A nanobody against a TetR family transcriptional regulator

The surface covered by this nanobody was a patch of neighbouring helices, with a loop near the amino terminus at its edge, on a TetR family transcriptional regulator from Pseudomonadota. It mixed aromatic rings and small nonpolar side chains with charged and polar groups.

Target sequence: MSETIEKASPSKSGDGPGSEHYARLLQGMAHAVAAKGYAETTIADIVREAAVSRRTFYEHFSTKTECLIALYEAASRLALQAVSEAFDPAQPWHAQVEHAMTAYFDYLAQDPVLLRTLFVEILGLGLPGLAVRRRVNDEIANFIQAAINSSGNGDAEGPAVHLTNQMAMTVVGGINELVLQAIEQNRAGDLRELVEPATRLVRAVAAESRR

Starting nanobody sequence: QVQLVESGGGLVQAGGSLRLSCAVSGRTLFLGSMGWFRQAPGKEREFVAGIGRKDGSTYVADSAKGRFTISRDNAKNSVYLQMDSLKPEDTALYYCAAILSSSADLMKNKYQINYWGQGTQVTVSS

Predicted starting complex, target first:
Amino acid sequence: MSETIEKASPSKSGDGPGSEHYARLLQGMAHAVAAKGYAETTIADIVREAAVSRRTFYEHFSTKTECLIALYEAASRLALQAVSEAFDPAQPWHAQVEHAMTAYFDYLAQDPVLLRTLFVEILGLGLPGLAVRRRVNDEIANFIQAAINSSGNGDAEGPAVHLTNQMAMTVVGGINELVLQAIEQNRAGDLRELVEPATRLVRAVAAESRR
Amino acid sequence: QVQLVESGGGLVQAGGSLRLSCAVSGRTLFLGSMGWFRQAPGKEREFVAGIGRKDGSTYVADSAKGRFTISRDNAKNSVYLQMDSLKPEDTALYYCAAILSSSADLMKNKYQINYWGQGTQVTVSS
Repeated sequence: MSETIEKASPSKSGDGPGSEHYARLLQGMAHAVAAKGYAETTIADIVREAAVSRRTFYEHFSTKTECLIALYEAASRLALQAVSEAFDPAQPWHAQVEHAMTAYFDYLAQDPVLLRTLFVEILGLGLPGLAVRRRVNDEIANFIQAAINSSGNGDAEGPAVHLTNQMAMTVVGGINELVLQAIEQNRAGDLRELVEPATRLVRAVAAESRR
Repeated sequence: QVQLVESGGGLVQAGGSLRLSCAVSGRTLFLGSMGWFRQAPGKEREFVAGIGRKDGSTYVADSAKGRFTISRDNAKNSVYLQMDSLKPEDTALYYCAAILSSSADLMKNKYQINYWGQGTQVTVSS
């Protein structure tokens, strides 16, 4: 269940035990939050789940808020990486959208322990959490815009797609709401079912943005 | 499928210069920022310099300011680290690094790095 966070660790490049402990702390935070929510999670819970000491926690983080934000950033970075690796520059934009959505929802379904952090608890952290979430959403929107606008039409006729940044952000908001609704309805096990409606949303918005 | 390949390391006398190169291949469209880290034996990997691929903004660690310059060649998909006035304490394995974010400031945090190269050794003799 922790393979996603292990991929976030630089320890595989020989950075040493600090990177290994960092990954375990993020995994511990994810499990504690998934079990009892951020407000009820203590540093003792995190270090118990991570099998490290409180001293090790404080070597990396000053507060549990910093740890949750680091987890959010790591999980978000890996989601974007998974989607970017599904990009095939030889494919037309409409196929790119389906491949990207498939990769994204496969990533989310792979490690559902992360969903509460990614979509629920980050909202409750006040200004620091909102700032991080806004930056991550901007990065995703920039990615969607670049992926679609760099792709050709394939066999379709007409002008090339030109998605604006504002409409890319609208897509991000719509997809986030679909995931949040699924979590609220206890359908987190069914996230791959969101590929179809999310793909339709992105395609519809992109098609409207033709120049 | 992003690959980062460093070159240009070697042995150099104190006060000398080296130029490191990082060739980037694969699915590079989404790489927003690139840079360099280094790791001396027994020490943690530390940030050296970063550059944004779109805006060319640069950030250089305090230990390297005035001596190291980062630059890019988008046509060759390459990033360079010019190292001047080298000191023995600059001896380390130098890694090319890349992130998907256009915010080059995020390069300072090694845990934000998406892709790492294999490293090139720089040895500065006294």

All structures and binding outcomes described here were computed predictions, and none was measured by experiment. Residues are numbered sequentially along each chain, not by an antibody convention.

At the start, F30 in the binder's first complementarity-determining region (CDR1) lay against target S84, F87, F143, A146 and A147. CDR3 supplied most of the other contacts, notably along the target helix bearing E73, R77, Q81 and E85. Each variant was made from the best design so far, the incumbent, and compared with it.

The first variant, G52N in CDR2, was predicted to be an improvement on the starting design. Neither the glycine nor the asparagine kept up any contact with the target, so the interface offered no explanation. Replacing a flexible glycine may have steadied the loop, but that remained a conjecture. G52N was carried forward.

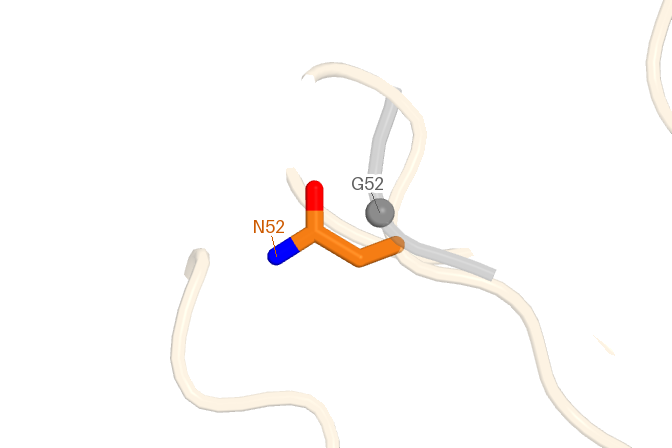
G52N, with the old side chain gray and the new one orange; target residues, blue in close-ups, are too distant to be drawn here. Only one of the repeated predictions is pictured each time, with dashes for its possible hydrogen bonds; the description keeps to bonds found in a majority of the models.

Modelling K110R in CDR3 suggested much poorer binding. The lysine had formed a salt bridge with target D15, whereas the arginine, despite its equal charge, only grazed target P10 and S19. The backbones of binder Y111 and I113 also lost their hydrogen bonds to target R77, which engaged binder Q112 instead. The bulkier guanidinium group may have shifted the loop, although these exchanges alone did not explain so large a loss. The lysine stayed.

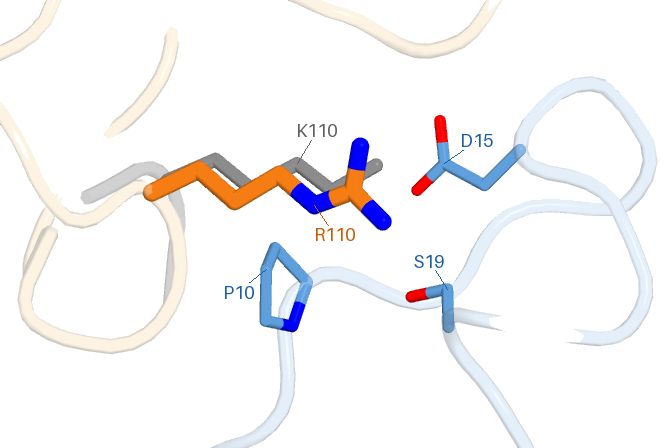
K110R with target P10, D15 and S19.

The predicted affinity conferred by R53T in CDR2, with A104S and Q112M in CDR3, exceeded that of the incumbent. Positions 53 and 104 had no lasting contact before or after. Q112 had only brushed target E73 and R77 in the incumbent, while methionine settled against target A70, E73 and A74. A nonpolar chain plausibly suited this alanine-lined face, and the gain came despite the loss of the backbone bonds from binder Y111 and I113 to target R77. No mutation could be credited separately, and all three were kept.

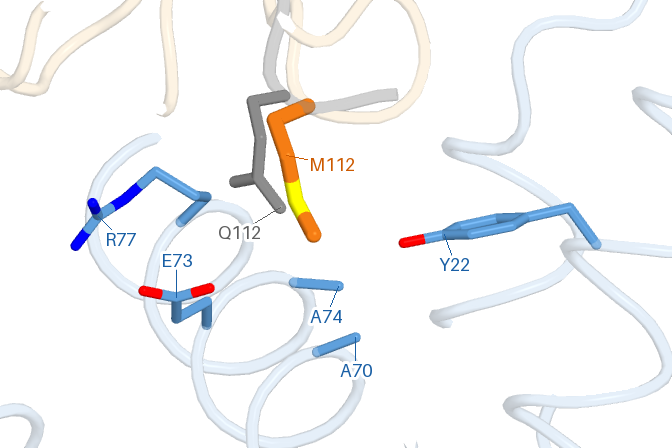
Q112M with target Y22, A70, E73, A74 and R77.

With N114R in CDR3, the complex was predicted to form far less readily. The asparagine had been hydrogen-bonded to target Q81, but the variant could not be placed reliably on the target. A long, positive side chain may have fitted badly where a short amide had served, particularly with target R77 nearby. The mutation was dropped.

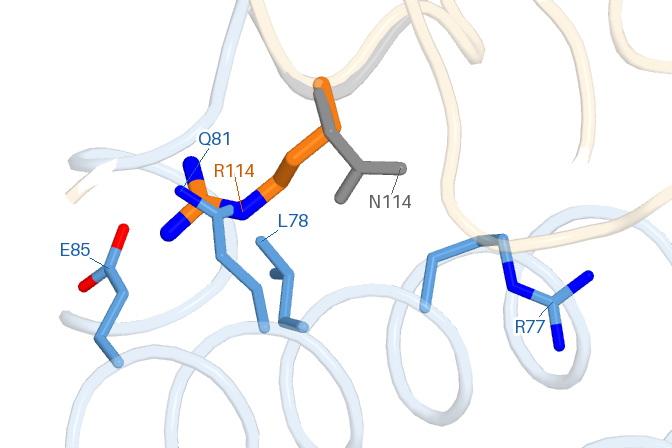
N114R, overlaid on the incumbent's pose, with target R77, L78, Q81 and E85.

For the variant combining L29Q and G32Q in CDR1 with K110P in CDR3, computed affinity was higher than the incumbent's. Q29 rested on target F87 as the leucine had, and Q32 just reached target N142, where glycine had made no contact. K110 had by then only skimmed target P10 and D15, and proline gave up even that. These small changes did not account for the gain, but they implied that position 110 needed no positive charge. The variant became the incumbent.

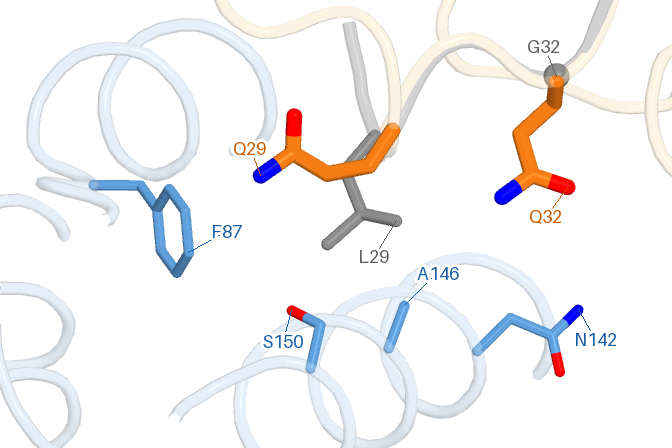
L29Q and G32Q with target F87, N142, A146 and S150.

F30M in CDR1, together with Y111F and N114Q in CDR3, was predicted to be a large regression. M30 held on to target F143, A146 and A147 but lost S84 and F87. Y111 had lain against target G18, S19, Y22 and H60; without the hydroxyl, the ring met S9, P10, Y22 and A23. The longer amide at 114 bonded to the backbone of target R77 in place of Q81, and binder Y115 lost its hold on target Q81 and E85. Three chemically modest mutations had thus rearranged much of the interface, with no way to apportion the blame. None was kept.

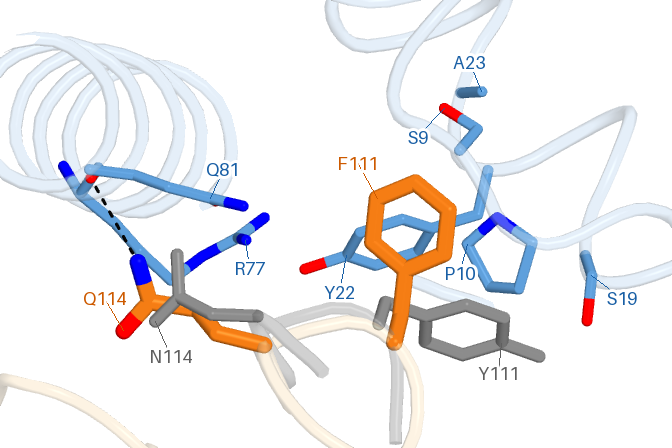
Y111F and N114Q with target S9, P10, S19, Y22, A23, R77 and Q81.

Modelling S101L in CDR3 suggested poorer binding. The serine had made a hydrogen bond to target E139, while leucine pressed against target R77, L80 and E139. Its wider reach probably failed to repay the cost of putting hydrocarbon beside a carboxylate that had lost a polar partner. The serine was retained.

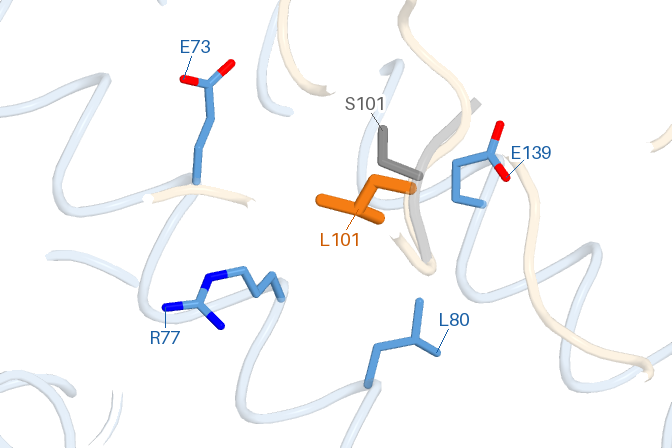
S101L with target E73, R77, L80 and E139.

The affinity expected with Y115G, at the end of CDR3, trailed the incumbent's by a wide margin. The tyrosine had leaned on target Q81 and hydrogen-bonded to target E85, and glycine did neither. The losses spread to other contacts, including the salt bridge from binder R45 to target D15, suggesting that the tyrosine helped to seat the whole nanobody. The incumbent stood.

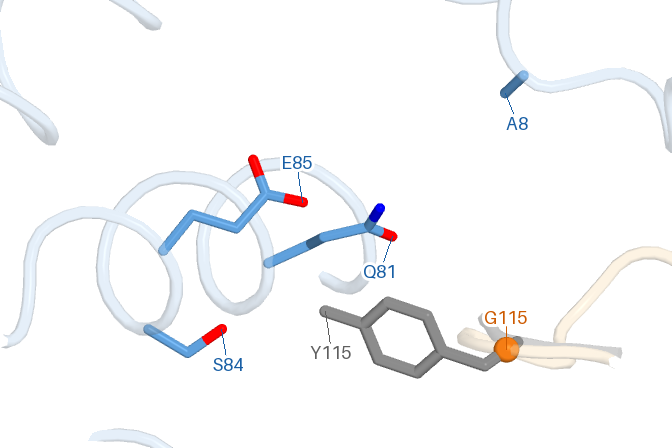
Y115G with target A8, Q81, S84 and E85.

With R27P in CDR1 and S103F and L106R in CDR3, the complex was predicted to form about as readily as before. Proline gave up the hydrogen bonds that R27 had made to the backbone of target E85 and F87. F103 extended the serine's contact with target R135 to E139. R106 turned the leucine's contact with target E73 into a salt bridge, but also came close to the positive charge of target R135. Gains and losses may have cancelled, and the variant was not adopted.

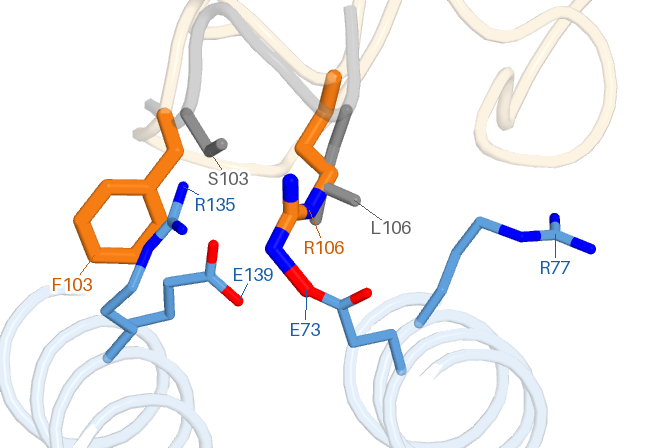
L106R and S103F with target E73, R77, R135 and E139.

For the CDR3 variant bearing L100V, S101R and Y111W, computed affinity was far lower. In the incumbent, L100 had covered target L80 and Q81, S101 had bonded to target E139, and Y111 had lain beside target Y22. No dependable arrangement emerged for the variant, so its contacts could not be read. Shortening one side chain and enlarging two may have spoiled the fit, and all three mutations were discarded.

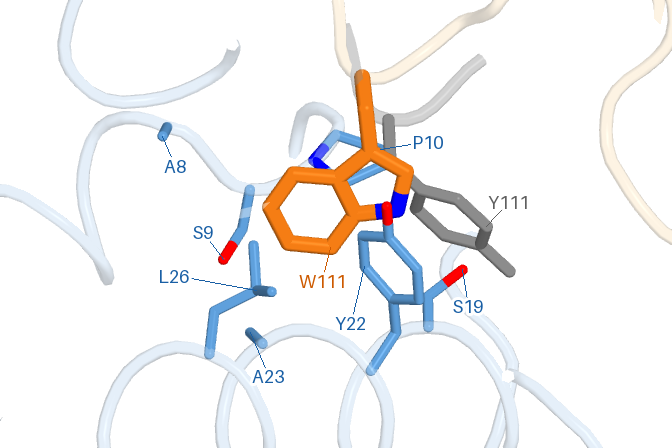
Y111W with target A8, S9, P10, S19, Y22, A23 and L26.

R27Y and F30W in CDR1, combined with Y115D in CDR3, marked a steep predicted decline from the incumbent. They replaced the arginine bonded to the target backbone, the ring on the patch around target F87 and F143, and the tyrosine bonded to target E85. The new binding geometry was uncertain. Tryptophan might have crowded the patch, and aspartate might have repelled E85, but neither effect was isolated. The variant was set aside.

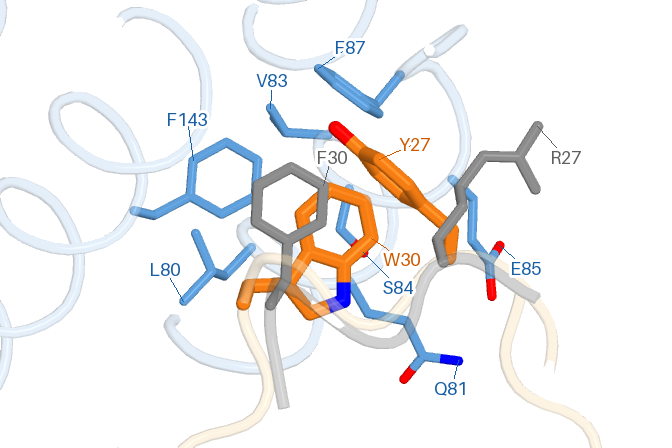
F30W and R27Y, overlaid on the incumbent's pose, with target residues including S84, E85, F87 and F143.

Modelling S33N in CDR1 with P110N and M112Y in CDR3 suggested better binding. Position 33 remained without a regular partner, and N110 lightly touched target P10 and S19, which the proline had not. M112 had lain on target A70 and A74, with its backbone bonded to target R77. Tyrosine kept that bond, fitted against target Y22, E73, A74 and R77, and added hydrogen bonds to Y22 and the backbone of A70. A ring tipped with a hydroxyl appeared to satisfy both the nonpolar and the polar parts of this site. Binder framework residue E44 also gained bonds to the backbone of target G18 and S19. The three mutations shared the credit and were carried forward.

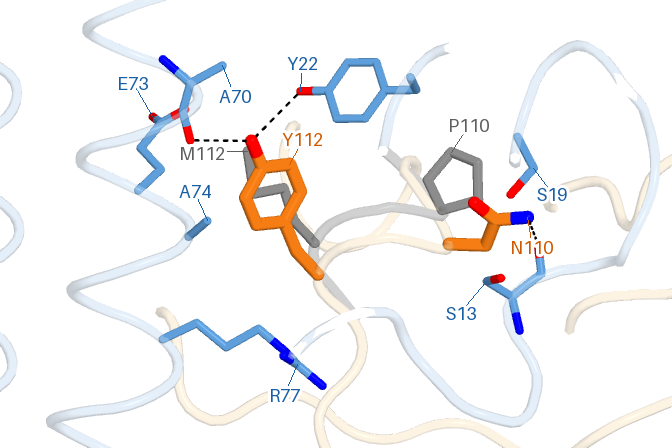
M112Y and P110N with target S13, S19, Y22, A70, E73, A74 and R77.

The predicted affinity conferred by S101H, L106Y and Y111F in CDR3 fell far short of the new incumbent's. S101 had bonded to target R135 and E139, L106 had rested on target E73, and Y111 had nestled among target P10, Y22, A23, L26 and A74. The variant had no trustworthy placement, leaving open whether the added bulk or the missing tyrosine hydroxyl mattered more. It was rejected.

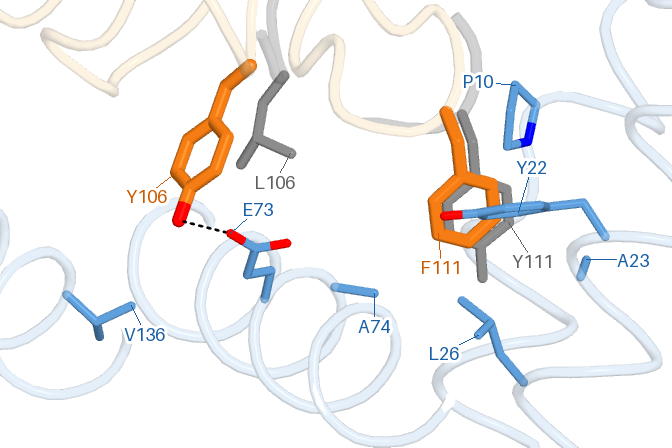
Y111F and L106Y with target P10, Y22, A23, L26, E73, A74 and V136.

With R27N in CDR1 and L100S and N110Y in CDR3, the complex was expected to form much less readily. R27 had held the backbone of target F87, L100 had covered target L80 and Q81, and N110 had made only glancing contacts. What the replacements touched could not be established. A small, polar serine would plausibly leave target L80 exposed, though either of the other mutations could have contributed. The incumbent was unchanged.

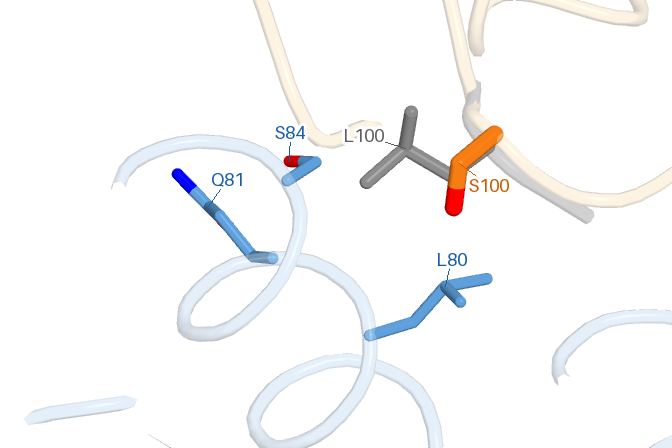
L100S, overlaid on the incumbent's pose, with target L80, Q81 and S84.

For the variant Y112W in CDR3, modelled affinity was far lower than the incumbent's. No reliable complex was obtained, but the loss belonged to this mutation alone. The larger indole probably could not fit where the tyrosine ring had, and it had no hydroxyl to offer target Y22 and the backbone of A70. The tyrosine was retained.

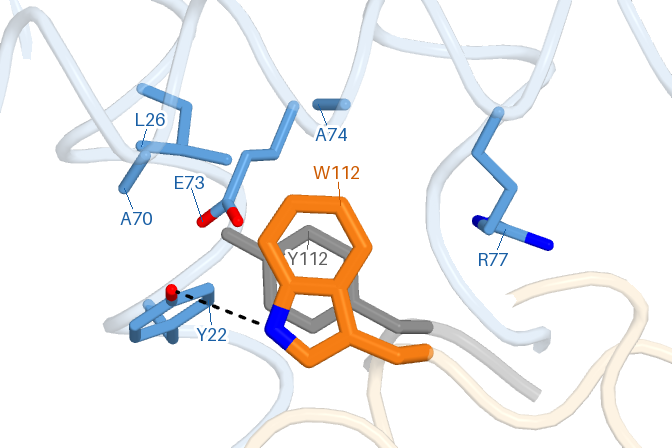
Y112W with target Y22, L26, A70, E73, A74 and R77.

The best design overall was therefore the variant that introduced S33N, P110N and M112Y. It differed from the start by L29Q, G32Q, S33N, G52N, R53T, A104S, K110N and Q112Y, and was predicted to bind far better, with a confidently modelled interface.

Final nanobody sequence: QVQLVESGGGLVQAGGSLRLSCAVSGRTQFLQNMGWFRQAPGKEREFVAGINTKDGSTYVADSAKGRFTISRDNAKNSVYLQMDSLKPEDTALYYCAAILSSSSDLMKNNYYINYWGQGTQVTVSS

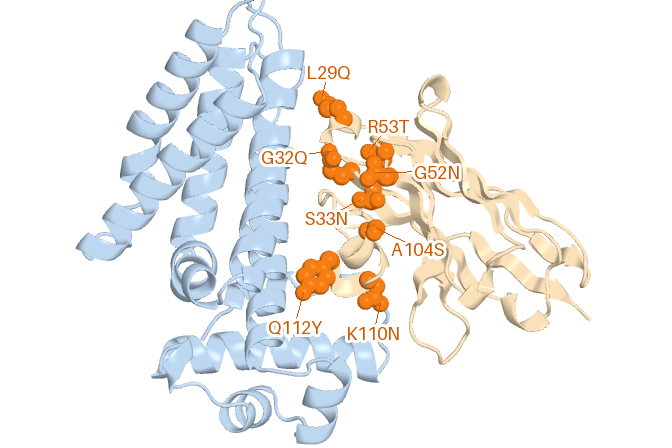
The whole final complex, with the target pale blue, the binder pale orange and the side chains that differ from the start as orange spheres.

For this target, the predictions favored a binder with closely fitted rings and nonpolar side chains: F30 on target F87, F143, A146 and A147, L100 on target L80 and Q81, Y111 beside target Y22 and L26, and Y112 between target Y22 and the helix bearing A70 and A74. Around these they favored hydrogen-bonding partners, namely a small serine at 101 for target E139, a short amide at 114 for target Q81 and a tyrosine at 115 for target E85. Single mutations supported the choices at 101, 112, 114 and 115, whereas the case for 30, 100 and 111 rested on contacts and combined mutations. The predictions disfavored leucine at 101, arginine at 110 or 114, tryptophan at 112 and removal of the side chain at 115.